# Designing a nanobody against AmpR

The target is the HTH-type transcriptional activator AmpR from Gammaproteobacteria.

Target sequence: MRDWLPLNALRAFESSARHLNFTRAARELNVTQAAVSQQVRMLEERLNIQLFKRLPRGWISPTKGWPYCRC

Starting nanobody, numbered sequentially along its chain: QVQLQESGGGLVQAGGSLRLSCAASGSILRILLAGWYRQAPGKQRELVAHSFIFGFTDYADSVKGRFTISRDNAKNTVYLQMNSLKPEDTAVYYCNAIIRPPGGPLGDYWGQGTQVTVSS

Computed backbone of the complex, before any changes:
Amino acid sequence: MRDWLPLNALRAFESSARHLNFTRAARELNVTQAAVSQQVRMLEERLNIQLFKRLPRGWISPTKGWPYCRC
Amino acid sequence: QVQLQESGGGLVQAGGSLRLSCAASGSILRILLAGWYRQAPGKQRELVAHSFIFGFTDYADSVKGRFTISRDNAKNTVYLQMNSLKPEDTAVYYCNAIIRPPGGPLGDYWGQGTQVTVSS
Repeated sequence: MRDWLPLNALRAFESSARHLNFTRAARELNVTQAAVSQQVRMLEERLNIQLFKRLPRGWISPTKGWPYCRC
Repeated sequence: QVQLQESGGGLVQAGGSLRLSCAASGSILRILLAGWYRQAPGKQRELVAHSFIFGFTDYADSVKGRFTISRDNAKNTVYLQMNSLKPEDTAVYYCNAIIRPPGGPLGDYWGQGTQVTVSS
């Protein structure tokens, strides 16, 4: 199936990109903050890039100017 | 609701080219991952190409250098340019995408498939 980039990791990434906060993403996805952080880290390892910069109090920012909202 | 529709398949002679299109219809916020799979008669479905955001792409070894995946985000359309086609490329080609619809979770969607036949 799609084992290389699992759907849960993609969901964690996508929600984190919209909220820019792992705790808020976790609330949206009905999982723990630790689970979101772990899924994003796993994705970063498989892609060999850093997707987010961590900030105080669970805030994050994108490391590159990639789009995460195209309304 | 989101639907994927492939087009551009057909009959082509070996050495020829085809361009497949996969249009996502419905209301879509973003396509996170798009890909093409193929299934020849009596064989399992296999990955042909993936396109992830930030320009990351990956290809099956059998098509590297001959096939190119691309997308037009303004049209919510994914393309597969197939050059130097071989009879062993004959298969039904399926579009797959991971898409966020408005008001819903990120989901996994598949098209109905388009036939590509490469004659020798």

All structures and outcomes here are computed predictions, plausible but untested by experiment.

## CDR2 and CDR3

Problem: Round 1 makes the substitutions Phe56Leu + Ile98Val in the nanobody's CDR2 and CDR3. How does this compare with the starting design, our first reference?

Solution: Predicted affinity rises, and the variant becomes the reference. Leu56 keeps phenylalanine's contact with the target's Ile49 and adds Leu47. Val98 stays against the target's Leu10 but lets go of Arg2 and Leu7. Smaller hydrophobic side chains may fit more easily here, though either substitution could be responsible.

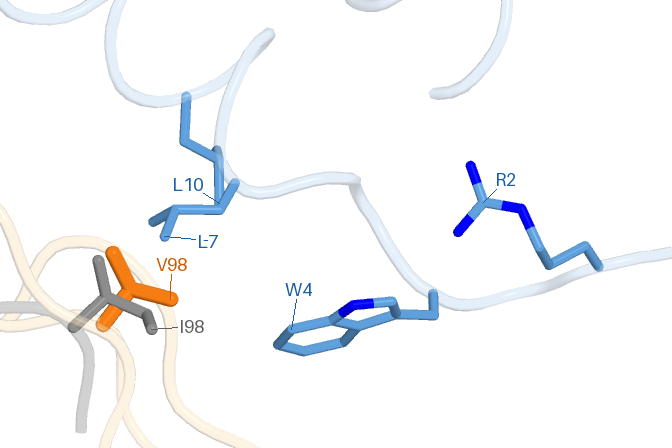
Ile98Val beside the target's Arg2, Trp4, Leu7 and Leu10, with the old side chain gray, the new one orange and target residues blue. The close-ups each come from a single predicted structure, whose polar contacts are dashed; the text follows the consensus of the predictions, so the two can differ.

Problem: What does Ile53Gln + Asn96Phe, again in CDR2 and CDR3, do in round 2?

Solution: It scores far below the reference and is dropped. The model can no longer place the binder reliably. Ile53 lies against the target's Phe13, a nonpolar surface that probably suits glutamine poorly. Asn96 has no stable target contact in the reference, but a bulky ring might crowd the base of CDR3. The two effects cannot be separated.

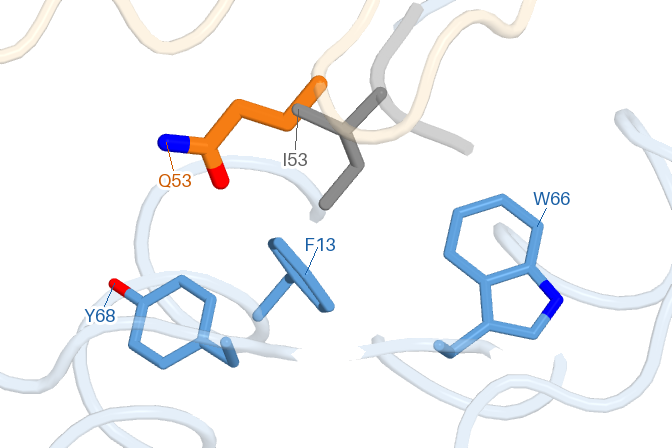
Ile53Gln with the target's Phe13, Trp66 and Tyr68.

## CDR1 and CDR2

Problem: Round 3 tries Leu29Thr in CDR1 with Asp58Ile in CDR2. Where does predicted affinity go?

Solution: It stays about level, so the reference stands. Binder position 29 has no lasting target contact with either side chain. Ile58 reaches the target's Trp4, which aspartate does not, but the binder's His50 loses that tryptophan and its Leu56 leaves the target's Ile49. The gain and losses may cancel.

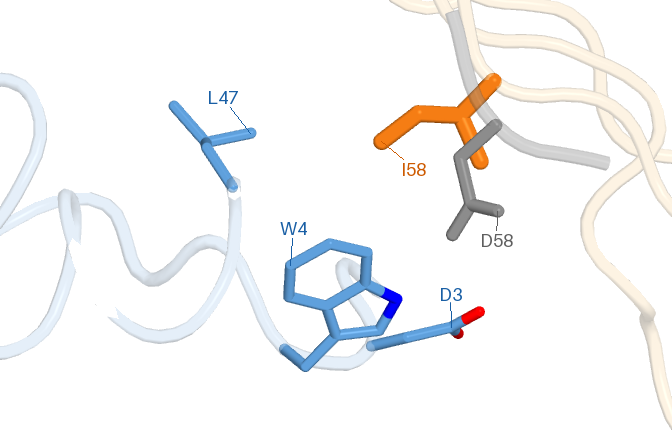
Asp58Ile near the target's Asp3, Trp4 and Leu47.

Problem: How does Arg30His in CDR1 fare on its own in round 4?

Solution: It scores about the same as the reference and is not kept. Arg30 rests against the target's Tyr68, whereas His30 hydrogen-bonds to Glu14 and touches Cys69. The binder's Leu56 again loses the target's Ile49. A new hydrogen bond need not bring a net gain.

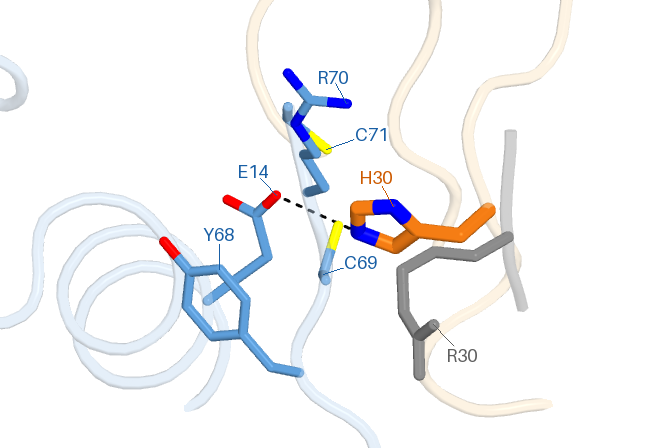
Arg30His among the target's Glu14, Tyr68 and Cys69.

Problem: Round 5 places Leu56Tyr + Asp58Glu together in CDR2. What follows?

Solution: Predicted affinity is essentially unchanged, and the reference remains. Tyr56 keeps the target's Leu47 and exchanges Ile49 for Trp4, which the longer Glu58 also reaches. The binder's His50 loses Trp4, while its Arg100 meets the target's Arg18. This edge of the interface seems to accept several arrangements.

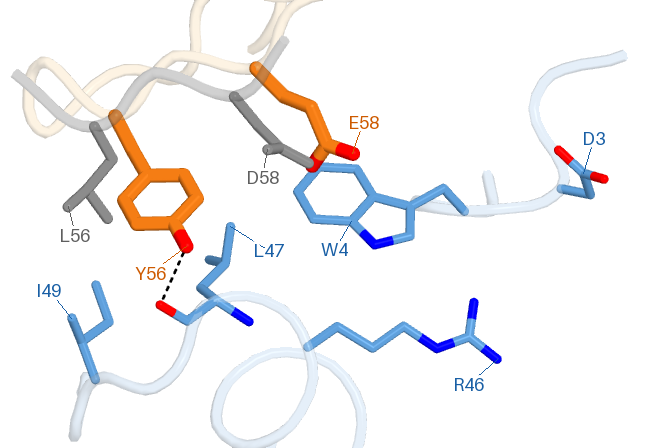
Leu56Tyr + Asp58Glu with the target's Trp4, Leu47 and Ile49.

Problem: What happens when round 6 shortens a CDR1 side chain with Leu32Val?

Solution: The score shows no real difference, so leucine stays. Leu32 touches the target's Leu10 and Phe13, while valine holds only Phe13. The binder's Arg30 gains a salt bridge to the target's Glu14, perhaps offsetting the lost hydrophobic contact.

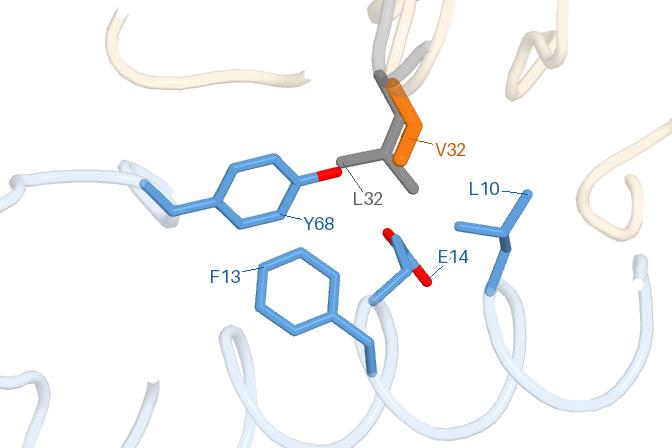
Leu32Val beside the target's Leu10, Phe13 and Glu14.

Problem: Round 7 combines Arg30His + Leu56Gln + Asp58Ile. How does the trio compare with the reference?

Solution: It is superior by the score, and all three substitutions are carried forward. His30 keeps arginine's contact with the target's Tyr68, adds Trp66 and hydrogen-bonds to Glu14. Gln56 only grazes the target's Leu47, Ile49 and Lys64, while Ile58 takes over Trp4 from the binder's His50. Elsewhere, the binder's Phe54 gains the target's Lys64, Val98 gains Leu7, and Ile53 loses Phe13.

Arg30His makes no difference alone, and neither does Asp58Ile paired with Leu29Thr. The benefit could therefore come from Gln56 or from the combination.

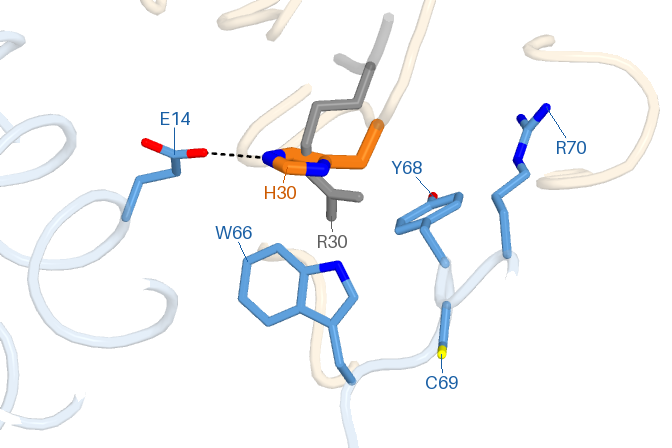
Arg30His with the target's Glu14, Trp66 and Tyr68.

## Around the target's Leu10 and Glu14

Problem: In round 8, what is the effect of Leu32Asn in CDR1 with Asp108Leu in CDR3?

Solution: Predicted affinity falls sharply, and the pair is discarded. No dependable binding geometry emerges. Asparagine brings a polar amide where Leu32 meets the target's Leu10 and Phe13. Leucine cannot reproduce the salt bridge from Asp108, which also touches the target's Leu7, to Arg2. Either mismatch might be enough.

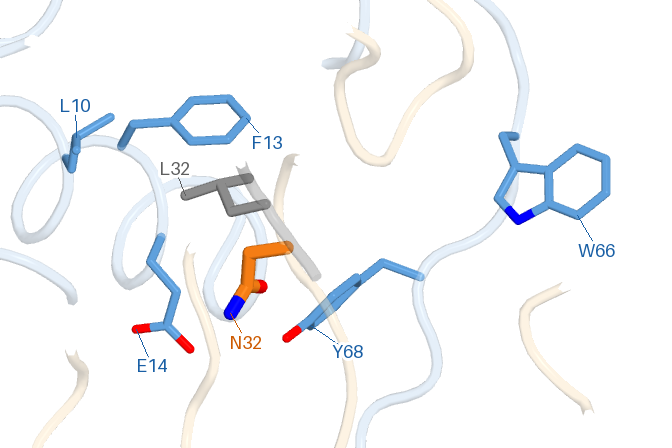
Leu32Asn near the target's Leu10, Phe13 and Glu14.

Problem: Round 9 makes a single substitution in CDR3, Leu106Arg. How does it score?

Solution: Far below the reference, which is retained. The binder's placement becomes uncertain. Leu106 lies along the target's Leu10, Arg11 and Glu14, and its backbone hydrogen-bonds to Arg11. Although an arginine could in principle pair with Glu14, it probably disrupts this hydrophobic fit and brings positive charge too near Arg11.

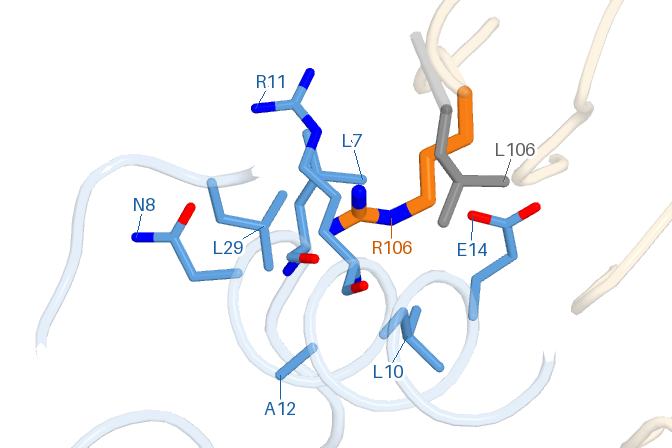
Leu106Arg laid onto the reference's pose, with the target's Leu10, Arg11 and Glu14.

Problem: What does round 10 yield with Phe52Pro in CDR2 and Arg100Met in CDR3?

Solution: The variant is greatly inferior by the score and is set aside. The model finds no convincing complex. Phe52 covers the target's Leu10, Phe13 and Leu47, and proline both removes the aromatic ring and constrains the backbone. Methionine gives up Arg100's salt bridge to the target's Glu14. It also removes a like charge beside the target's Arg18, but any relief appears outweighed.

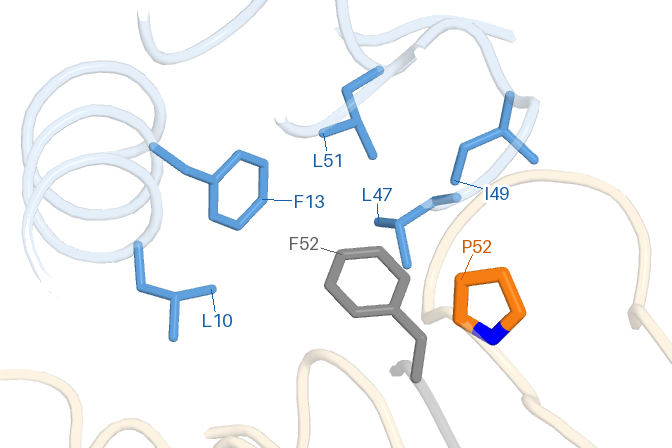
Phe52Pro with the target's Leu10, Phe13 and Leu47.

Problem: Round 11 pairs Leu33Pro in CDR1 with Arg100Tyr. What becomes of predicted affinity?

Solution: It decreases steeply, leaving the reference in place. Again the binder has no well-defined position. Leu33 contacts the target's Leu5 and Leu10, and proline may lose these while distorting the loop. Tyrosine cannot form the salt bridge to the target's Glu14. Both replacements of Arg100 come with a proline elsewhere, so the arginine's own importance remains unsettled.

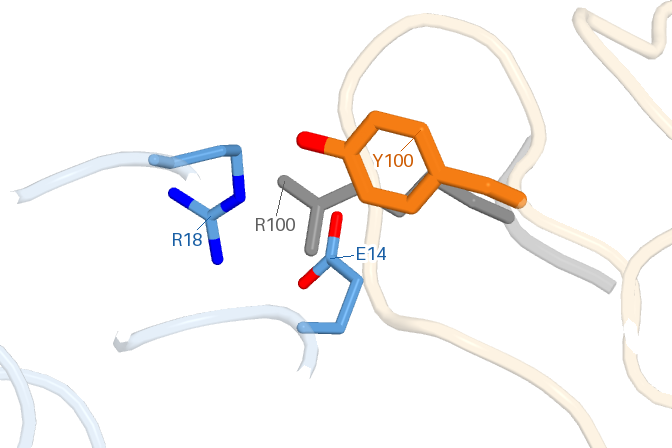
Arg100Tyr laid onto the reference's pose, beside the target's Glu14 and Arg18.

Problem: How does Gly107His, which adds a side chain in CDR3, perform in round 12?

Solution: It scores level with the reference and is not adopted. Glycine brushes the target's Leu7 and Arg11, and histidine brushes only Arg11. Small shifts occur elsewhere, with the binder's Gln56 settling against the target's Leu47 and its Ile53 leaving Tyr68. Position 107 seems to offer room but little to grip.

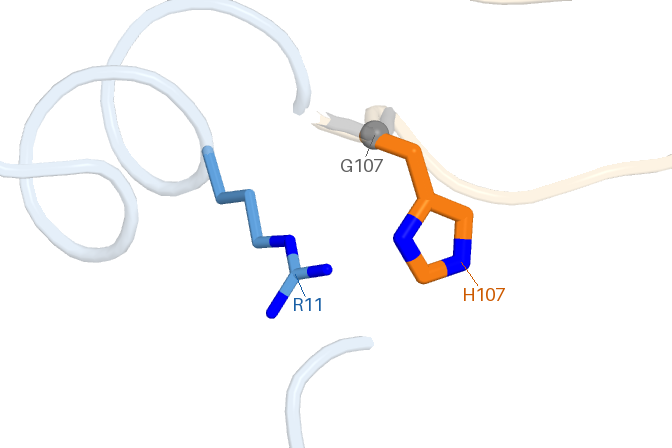
Gly107His next to the target's Arg11.

## Across the three loops

Problem: Round 13 restores three starting residues, one per CDR, through His30Arg + Gln56Phe + Val98Ile. What is the result?

Solution: Predicted affinity decreases, and the reference is kept. Arg30 loses histidine's hold on the target's Glu14, Trp66 and Tyr68, and only skims Cys71. Phe56 leans on the target's Leu47, and Ile98 adds Arg2 to valine's Leu7 and Leu10. The losses at position 30 are a plausible cause, but no substitution is isolated. Ile58 is still present, so it does not sustain the reference's score by itself.

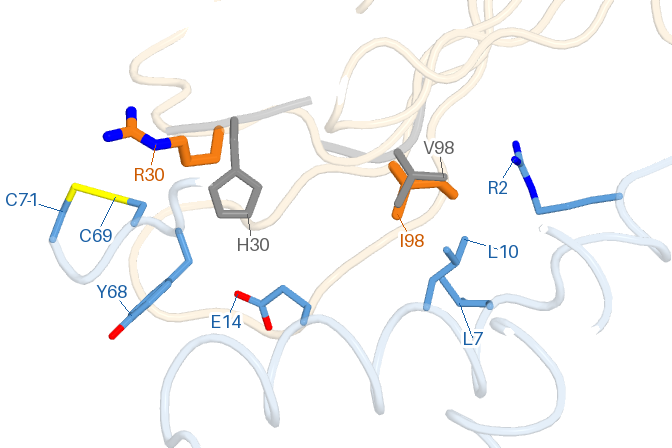
His30Arg + Val98Ile with the target's Arg2, Leu7, Leu10, Glu14, Tyr68 and Cys71.

Problem: What does trimming CDR2 by Ile58Val do in round 14?

Solution: Predicted affinity holds roughly steady, and isoleucine stays. Valine no longer reaches the target's Trp4. The binder's Leu33 and His50 pick up the target's Arg2 and Leu5, respectively, while its Ile53 loses Tyr68. The contact with Trp4 thus appears dispensable, or easily compensated.

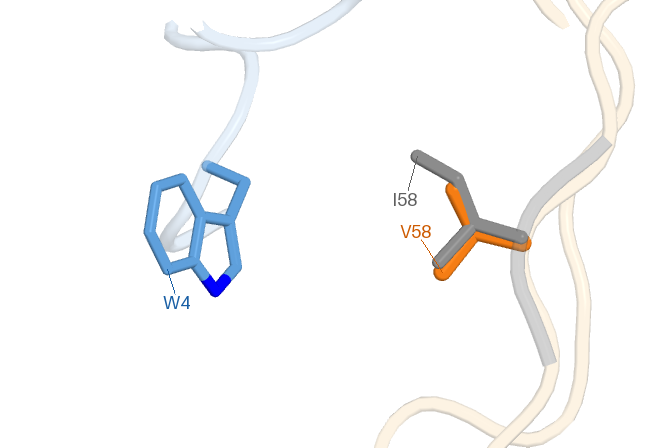
Ile58Val beside the target's Trp4.

Problem: Round 15 applies Leu32Val to the current reference. How does it compare this time?

Solution: Predicted affinity increases greatly, and the variant becomes the reference. Valine now keeps the target's Leu10 and Phe13 and adds Glu14. The binder's Ile31 gains a backbone hydrogen bond to the target's Tyr68, and its Ile53 regains Phe13. The shorter side chain may let CDR1 sit closer. The same substitution is neutral in round 6, so its value evidently depends on one or more of the binder's His30, Gln56 and Ile58.

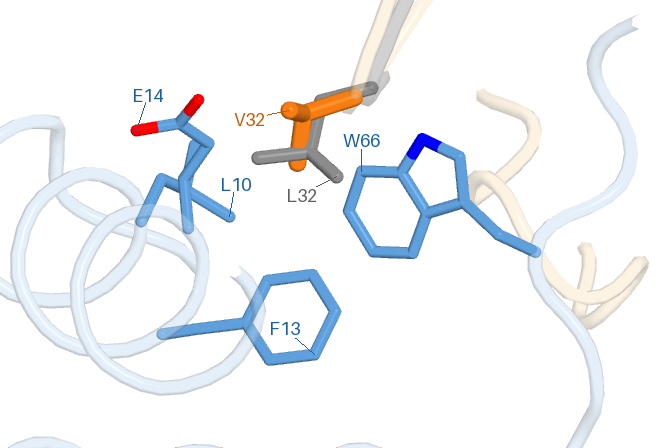
Leu32Val with the target's Leu10, Phe13, Glu14 and Trp66.

Problem: Round 16 tries Phe52Trp + Phe54Ile + Leu106Val across CDR2 and CDR3. How do these hydrophobic exchanges fare?

Solution: The variant scores far below the reference and is dropped. Trp52 keeps phenylalanine's contacts and adds the target's Leu43. Ile54, however, loses the target's Lys64 and Pro67, and Val106 loses Leu10 while keeping its backbone bond to Arg11. CDR1 also loosens: His30 leaves the target's Trp66, Ile31 loses its bond to Tyr68, and Val32 leaves Leu10. Shape apparently matters as well as hydrophobicity, though no single substitution can be blamed.

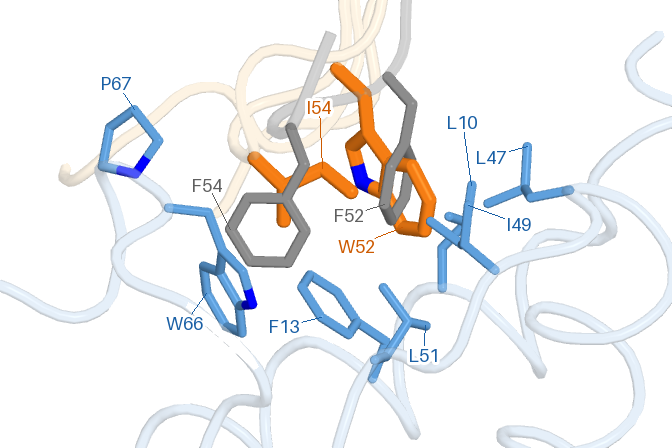
Phe52Trp + Phe54Ile among the target's Leu10, Phe13, Leu47, Leu51, Trp66 and Pro67.

## The interface as a whole

The best design comes from round 15. It carries Arg30His + Leu32Val + Phe56Gln + Asp58Ile + Ile98Val and scores far above the start, with a confidently predicted interface.

Final sequence: QVQLQESGGGLVQAGGSLRLSCAASGSILHIVLAGWYRQAPGKQRELVAHSFIFGQTIYADSVKGRFTISRDNAKNTVYLQMNSLKPEDTAVYYCNAVIRPPGGPLGDYWGQGTQVTVSS

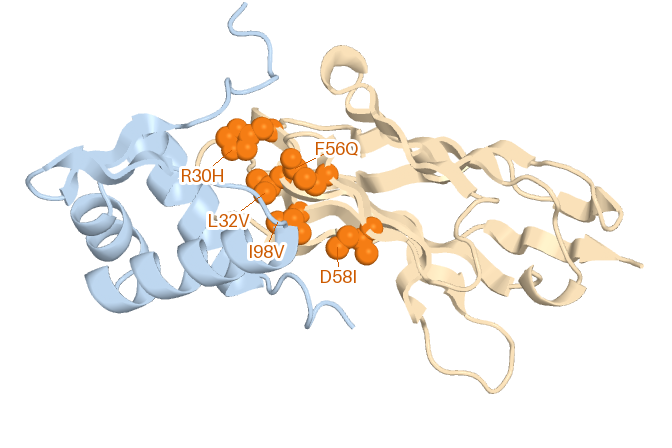
The whole final complex, with the target pale blue, the binder pale orange and side chains that differ from the start as orange spheres.

The predictions favor a closely fitted hydrophobic center over AmpR's helical Leu10 and Phe13. The binder supplies it with a compact Val32, aliphatic Leu33, Ile53, Val98 and Leu106, and aromatic Phe52 and Phe54. Those rings extend the coverage to the target's Leu47, Leu51 and the loop around Trp66.

Polar partners surround this center. The binder's His30 and Arg100 engage the target's Glu14, while Asn96 and Asp108 engage Arg2. The backbone of the binder's Ile31 and its framework residues Arg71 and Asn73 hydrogen-bond to the target's Tyr68. Binder positions 56, 58 and 107 appear more permissive.

The predictions argue most directly against arginine at binder position 106. On the evidence of combined substitutions, they also disfavor polar residues at 32 or 53, proline at 33 or 52, removing the salt bridges at 100 or 108, and reshaping 52, 54 and 106 together. They favor valine at 32 in the company of His30, Gln56 and Ile58.